# Exploring a minibinder's interface with phosphoglycolate phosphatase

The target is phosphoglycolate phosphatase from the FCB group of bacteria.

Target sequence: MRYDRLVLFDIDGTLMNTDGAGNNAFVKALKRVFARPFSIKGYSASGKTDTQIALEVAEMFGVERAVTEKHLETIREIYLKGLETELAGTEPTVLPGARALVAAVAGESSCVTGLLTGNFERAAWMKLQRIDLDDLFTMGAFGEAAPSRDLLPQRAVDRALELTGQTFSGKEIVILGDTPNDVACGRHLNVKSIAVATGRYDVAQLSAANPDHLFEDFRDTGKVLQDILD

Starting binder sequence: SRELFVAFYARAEDLLENADVPFEMKLVNTEDEEPVKLEPASNGWKVIVNLQGVLITLLFKDKKEAEEMYRRLKAIADELIAQQ

Co-folded model of the target and the binder:
Amino acid sequence: MRYDRLVLFDIDGTLMNTDGAGNNAFVKALKRVFARPFSIKGYSASGKTDTQIALEVAEMFGVERAVTEKHLETIREIYLKGLETELAGTEPTVLPGARALVAAVAGESSCVTGLLTGNFERAAWMKLQRIDLDDLFTMGAFGEAAPSRDLLPQRAVDRALELTGQTFSGKEIVILGDTPNDVACGRHLNVKSIAVATGRYDVAQLSAANPDHLFEDFRDTGKVLQDILD
Amino acid sequence: SRELFVAFYARAEDLLENADVPFEMKLVNTEDEEPVKLEPASNGWKVIVNLQGVLITLLFKDKKEAEEMYRRLKAIADELIAQQ
Repeated sequence: MRYDRLVLFDIDGTLMNTDGAGNNAFVKALKRVFARPFSIKGYSASGKTDTQIALEVAEMFGVERAVTEKHLETIREIYLKGLETELAGTEPTVLPGARALVAAVAGESSCVTGLLTGNFERAAWMKLQRIDLDDLFTMGAFGEAAPSRDLLPQRAVDRALELTGQTFSGKEIVILGDTPNDVACGRHLNVKSIAVATGRYDVAQLSAANPDHLFEDFRDTGKVLQDILD
Repeated sequence: SRELFVAFYARAEDLLENADVPFEMKLVNTEDEEPVKLEPASNGWKVIVNLQGVLITLLFKDKKEAEEMYRRLKAIADELIAQQ
């Protein structure tokens, strides 16, 4: 099967909103591993990987990155247990047009439908399962051992090669997301970036990052799909 | 090291975690000789903490609330600095 596009969706702020689910779980995981005070209040997590968040929050409270790196697997396991509990108590919101767009892309035989997300892999599936959207994605690039989002596009290309036998390059790779980091993370691979103002960044802020396409939301399924395929 | 900031946060935790105002915390590369400041802003008053490269900013509309927070955070910071 030959594909025309590798289509990669971010989750938080792009497909769904979880009202900060996971913030307490991160703090609790760090407190349990390092037995010292931590807080995530006022810390901007948007567009960052879960690995990056763990490293930066720990660093703010005096734990060196090299020390935190040695404990990432333990931090992740504790975090994931806490996240499961927080998600159960949360009413997640599907963002405007997100469900219809993912379904439309998944229905295109010429597209590989995947995730590009800073979430740890299990966190990504937990979130998508809450909105019944997990079955439409065949692969993803996730936040394990990724201290920067710009590592994720090549991981997605490598995973797609494993699954399809095909190497995607340039504008064949489409990244959809709601943060300046989503727009910028694949620039070194010359990917097609599609920004959506459904997260914390408005149209002006996203426009300043120079995406290939920019939408207020994904309600116009046909136009977004046209830009994905063009 | 961030030992002074960590001690400060532990002492100030109830004040900071219960603050019901816009709140930002981030790493910065700059030190400030005045680690706790009170400054006017366009629509209110800022209380700013900069200890060992961690910057906290709280934005208040009410000056008296800002002054009270400033006084309490400054007292904690001054006490801890004096203990070094």

Every structure and binding outcome here comes from computation, not from experiment.

## The first helix and its neighbours

Q: Do V6I and E17D make the starting binder, our first template, stickier to the target?

A: No, it is predicted to be far less sticky. Both substitutions sit in the binder's first helix. Ile6 touches the target's Pro37 and Phe61, as valine does. The shorter Asp17 keeps a backbone hydrogen bond to target Lys41, but loses glutamate's packing against that lysine and its hydrogen bond to target Ser39. Binder Arg2 gains contacts, evidently without compensating. Either substitution could be responsible.

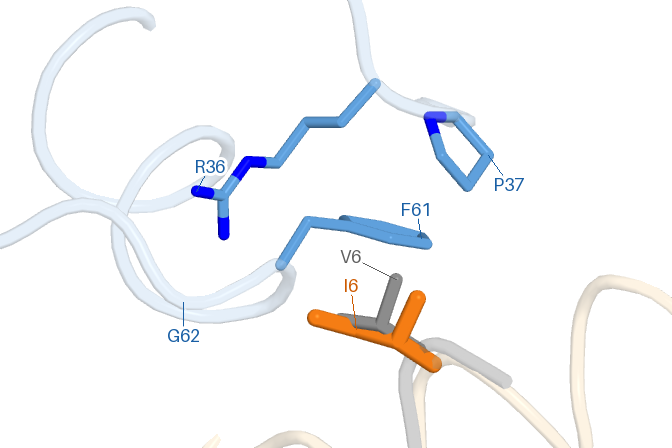
V6I near target Arg36, Pro37, Phe61 and Gly62, with the old side chain in gray, the new one in orange and target residues in blue. Here and below, any dashes link polar atoms that lie close in one sampled model; only those that persist from model to model count as bonds in the text.

Q: Imagine a design that differs from the template only by E17D and F23M. How would its affinity compare?

A: Its predicted affinity is roughly unchanged, and the template stays. Binder Asp17 gives up the same contacts as before. On the first strand, Met23 touches target Lys41 but lacks phenylalanine's contact with Gly42, and binder Ala19 loses its backbone hydrogen bond to Lys41. Since Asp17 is tolerated here, the bulkier Ile6 becomes the likelier culprit in the previous design, although its contacts don't show why.

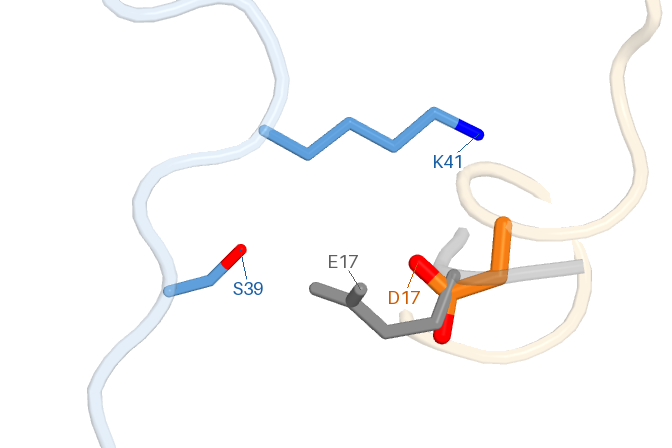
E17D beside target Ser39 and Lys41.

Q: Are R2Y and E17L bad news for binding?

A: Yes, very bad news in the prediction, which finds no reliable placement for the binder. In the template, Arg2, in the loop before the helix, hydrogen-bonds to the backbone of target Glu59 and rests against Met60 and Gly62. Tyrosine lacks arginine's charge and flexibility, while leucine cannot reproduce the side-chain hydrogen bonding of binder Glu17. Losing polar contacts at both ends of the helix may be too much.

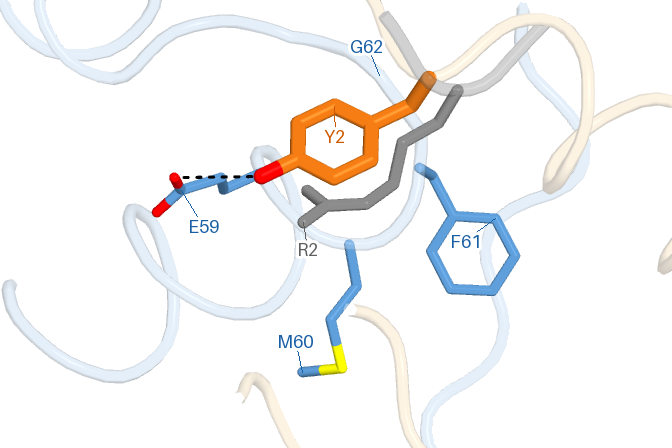
R2Y with target Glu59, Met60, Phe61 and Gly62.

Q: What is the binding outcome of Y9L with F23D?

A: Computed binding is severely impaired, with no dependable bound structure. The template's Tyr9, in the helix, hydrogen-bonds to target Ser39 and lies against Phe61, while its Phe23 covers target Lys41 and Gly42. Both rings disappear here. Aspartate might seem a natural partner for lysine, but it offers little surface for packing and is costly to pull out of water.

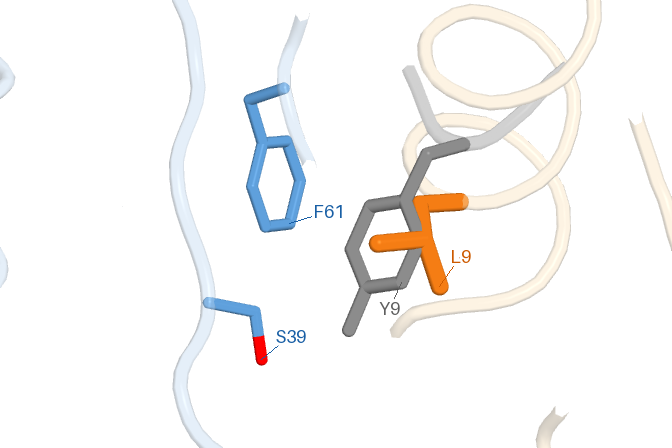
Y9L next to target Ser39 and Phe61.

Q: Do Y9I and F23L make the binder stickier?

A: No, it is modelled as much less sticky, and its position on the target is uncertain. This time both binder positions receive hydrophobic side chains, so greasiness alone seems insufficient. A flat ring may matter against target Phe61, along Lys41 and Gly42, or in both places.

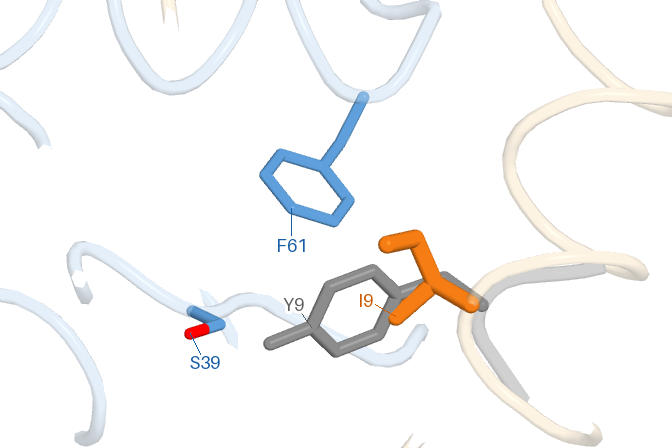
Y9I alongside target Ser39 and Phe61.

Q: Suppose only R2M and V6E separate a design from the template. How does its affinity compare?

A: Expected affinity is far lower, and no convincing complex forms in the model. Methionine lacks the hydrogen-bonding tip of binder Arg2. Glu6 brings a charge to the spot where valine meets the target's nonpolar Pro37 and Phe61, which could offer it little in exchange for lost water. Either cost could explain the drop.

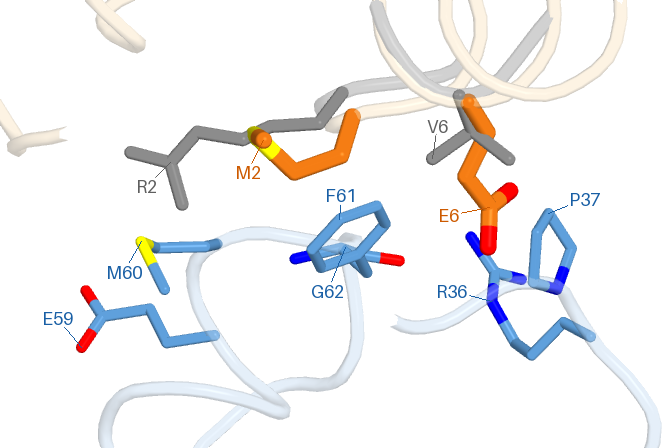
V6E and R2M laid onto the template's pose, near target Arg36, Pro37 and Glu59 through Gly62.

## Around the target's Met60 and Lys41

Q: Is the pair L16F and L27E bad news for binding?

A: No, the prediction is neither good nor bad, so the template is kept. In the binder's helix, Phe16 retains leucine's backbone hydrogen bond to target Lys41, a bond that needs no particular side chain. On the first strand, Glu27 still touches target Met60, but puts a negative charge near Glu59, where leucine simply packs. Binder Glu17 loses its contacts with target Ser39 and Lys41, while binder Arg2 gains a hydrogen bond to the Met60 backbone. The contacts don't fully explain why these drawbacks cost so little.

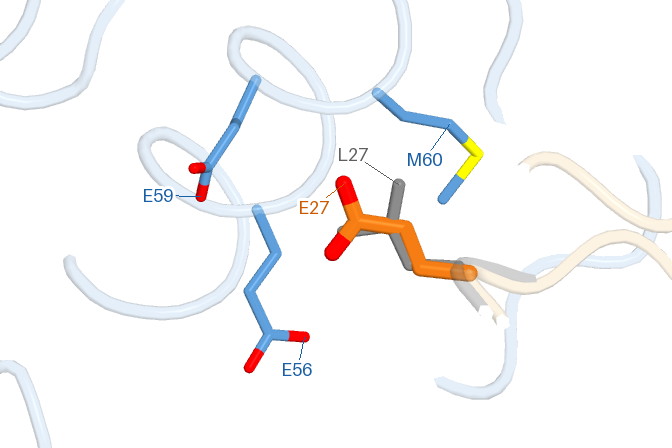
L27E among target Glu56, Glu59 and Met60.

Q: How would you characterise the outcome of R2H with V54W?

A: Predicted binding is greatly impaired, and the binder cannot be placed with confidence. Histidine is shorter than arginine and may not reach the backbone of target Glu59. Val54, on the binder's fourth strand, sits against target Met60, where a much larger tryptophan could crowd the interface.

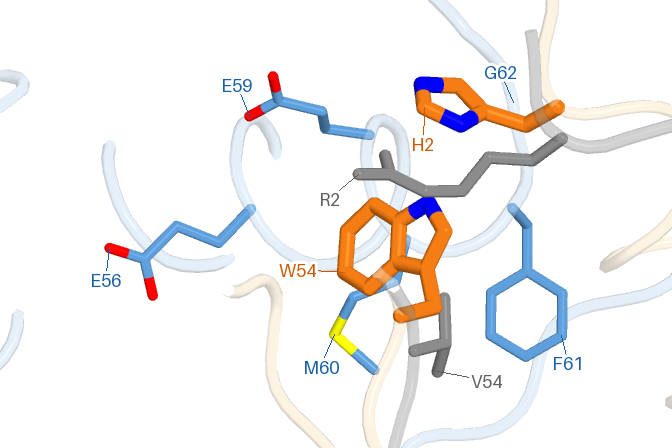
R2H and V54W with target Glu56 and Glu59 through Gly62.

Q: Is the binder stickier with F5Y and K26Y?

A: No, it is computed to be less sticky. In the helix, Tyr5 keeps phenylalanine's contact with target Phe61 and adds Met60, while binder Arg2 loses touch with target Gly62. Strand position 26 only grazes Met60, as either lysine or tyrosine. Burying the new hydroxyl of Tyr5 might carry a penalty, but the contacts give no clear explanation.

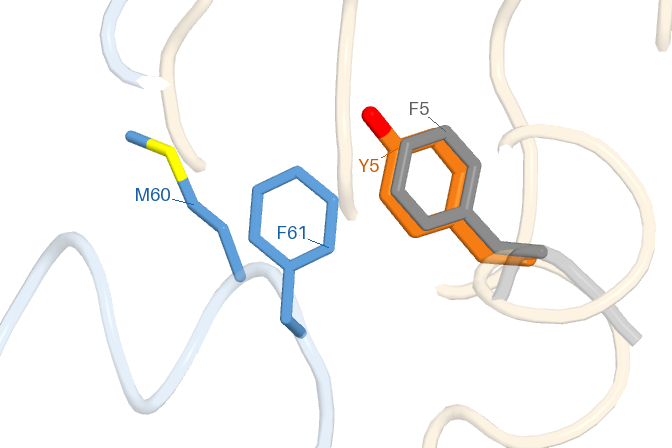
F5Y beside target Met60 and Phe61.

Q: Picture the template with just R2I and E13A. What happens to its affinity?

A: Modelled affinity falls sharply, leaving no trustworthy bound arrangement. Isoleucine's side chain cannot replace arginine's hydrogen bond to target Glu59. Binder Glu13, in the helix, has no consistent contact with the target, so suspicion falls mainly on position 2, though an indirect effect of Ala13 remains possible.

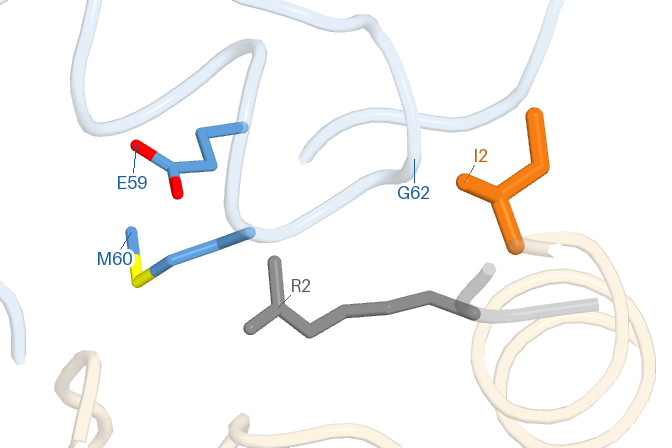
R2I near target Glu59, Met60 and Gly62.

Q: Do E17W and L27W spell bad news for binding?

A: Yes, predicted binding is far weaker, and the model does not settle on a complex. Trp17 removes the binder's carboxylate beside target Ser39 and Lys41. Trp27 puts a broad, rigid ring where leucine fits against target Glu59 and Met60. One or both sites may lack the room.

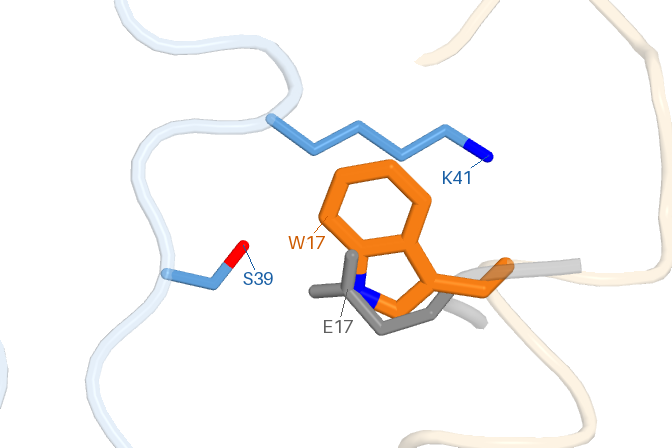
E17W with target Ser39 and Lys41.

Q: What do Y9H and N18T do to binding?

A: Predicted binding improves, and this design becomes the template. Binder His9 keeps a ring against target Phe61 while giving up tyrosine's contacts with Ser39. Further along the helix, Thr18 only brushes target Lys41, as asparagine does.

Elsewhere, binder Met25 gains packing against target Gly42, and binder Leu27 against target Glu56. The binder's Glu17 loses its Ser39 hydrogen bond and Lys41 packing, and its Ala19 loses the backbone bond to Lys41. A smaller ring may let the strand settle closer, but neither substitution is tested alone.

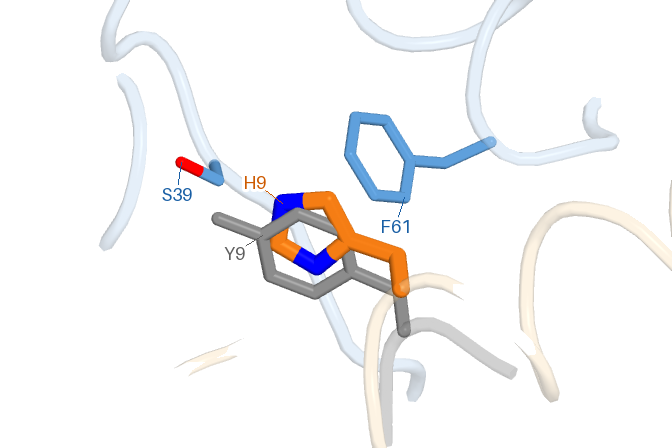
Y9H shown with target Ser39 and Phe61.

Q: Do L16W and L27Q make this new template stickier?

A: Yes, it is predicted to be stickier, and both substitutions join His9 and Thr18 in the template. Binder Trp16 packs against target Lys41, replacing leucine's backbone hydrogen bond. Gln27 preserves the packing against target Glu59 and Met60 and hydrogen-bonds to the backbone of Glu56. Unlike glutamate, glutamine can donate a hydrogen bond and brings no negative charge to this acidic patch, which may help.

Binder Glu17 also trades its backbone bond to Lys41 for packing and a salt bridge, while binder Arg2 loses a salt bridge with Glu59 and gains contact with Met60. The benefit could come from either substitution or both.

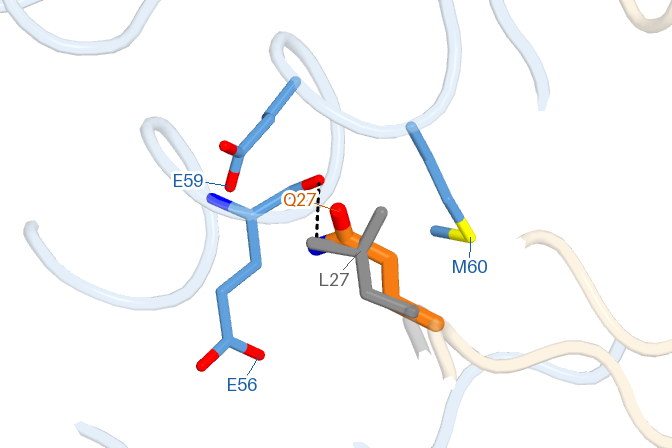
L27Q beside target Glu56, Glu59 and Met60.

## The first strand and the start of the helix

Q: Imagine adding only V6N and M25Y to the template. How would affinity compare?

A: Computed affinity is much lower, with no well-defined docking position. Binder Met25 pairs its backbone with target Gly42 and nestles against Gly42, Met60 and Phe61. A stiff tyrosine may not fit where flexible methionine does, and Asn6 puts a polar amide where valine meets Phe61. Both could disturb the same hydrophobic patch.

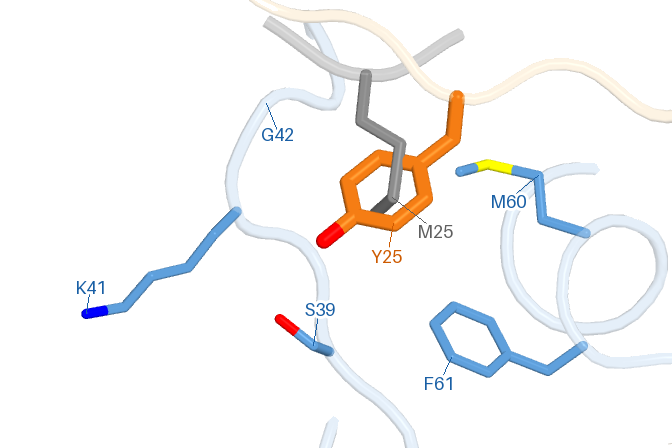
M25Y among target Ser39, Lys41, Gly42, Met60 and Phe61.

Q: Would F5D and K26E be bad news for the binder?

A: Yes, binding is expected to be far worse, and no credible complex emerges. Asp5 replaces a binder ring that lies against target Phe61 with a small, charged group. Binder Lys26 only skims target Met60, so the lost ring seems the likelier cause, although both substitutions add negative charge that the target's Glu56 and Glu59 could repel.

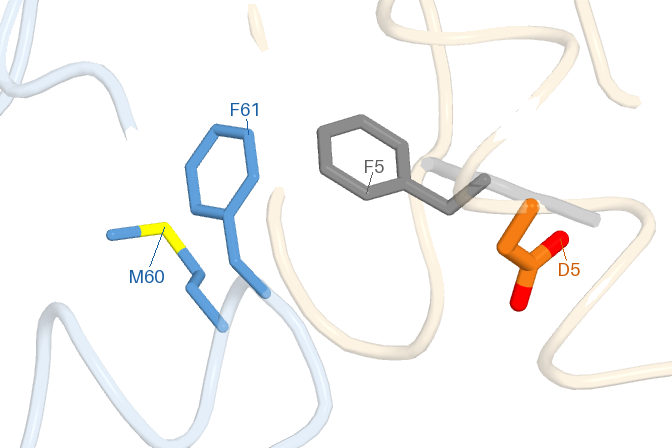
F5D laid onto the template's pose, with target Met60 and Phe61.

Q: How does binding fare with E3L and E24K?

A: It is heavily impaired in the prediction, with the binder's placement unresolved, so the template stands. Leu3 removes the salt bridge between binder Glu3, in the helix, and target Arg36. On the strand, Glu24 makes only glancing contact with target Gly42, but a lysine there might be repelled by the target's Lys41. Both changes plausibly make the binder a poorer match for this positively charged loop.

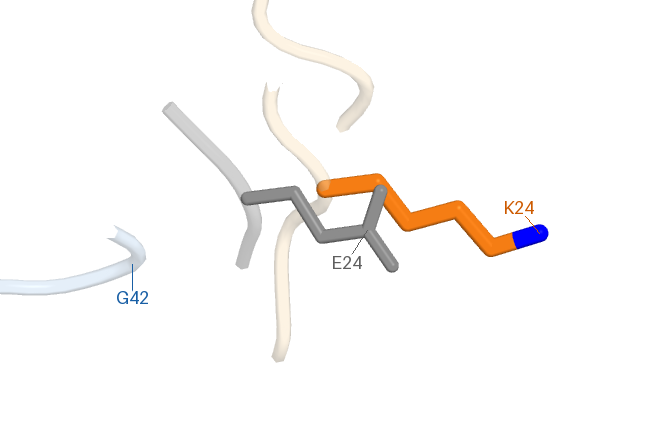
E24K laid onto the template's pose, beside target Gly42.

## The whole interface

The best design carries Y9H, L16W, N18T and L27Q. It is predicted to bind far better than the starting binder, and its interface is modelled with confidence.

Final binder sequence: SRELFVAFHARAEDLWETADVPFEMKQVNTEDEEPVKLEPASNGWKVIVNLQGVLITLLFKDKKEAEEMYRRLKAIADELIAQQ

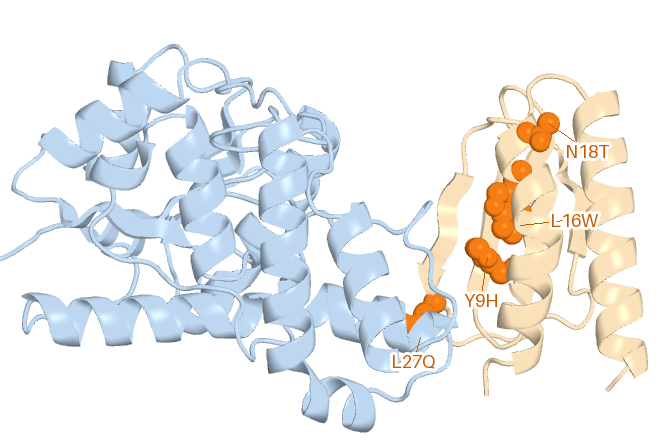
The final complex, with the target in pale blue, the binder in pale orange and the side chains that differ from the start as orange spheres.

The predictions favor a snug, largely nonpolar cover for the target's Met60 and Phe61. The binder supplies it with rings at Phe5 and His9, small hydrophobic side chains at Val6 and Val54, and a flexible Met25 whose backbone pairs with target Gly42.

Around that core, they favor polar partners: binder Arg2 for the backbone of target Glu59 and Met60, a neutral Gln27 for the backbone of target Glu56, and an acidic Glu3 for target Arg36. Target Lys41 is met by the rings of binder Trp16 and Phe23 and the charge of Glu17, though Asp17 with Met23 is tolerated in the starting binder.

The predictions argue against replacing binder Arg2, putting polar or charged groups at positions 5 and 6, using an aliphatic side chain at 9, or forcing large rings into 17, 25, 27 or 54. Even isoleucine at 6 is suspect. Because every design changes a pair of residues, each of these preferences remains an inference.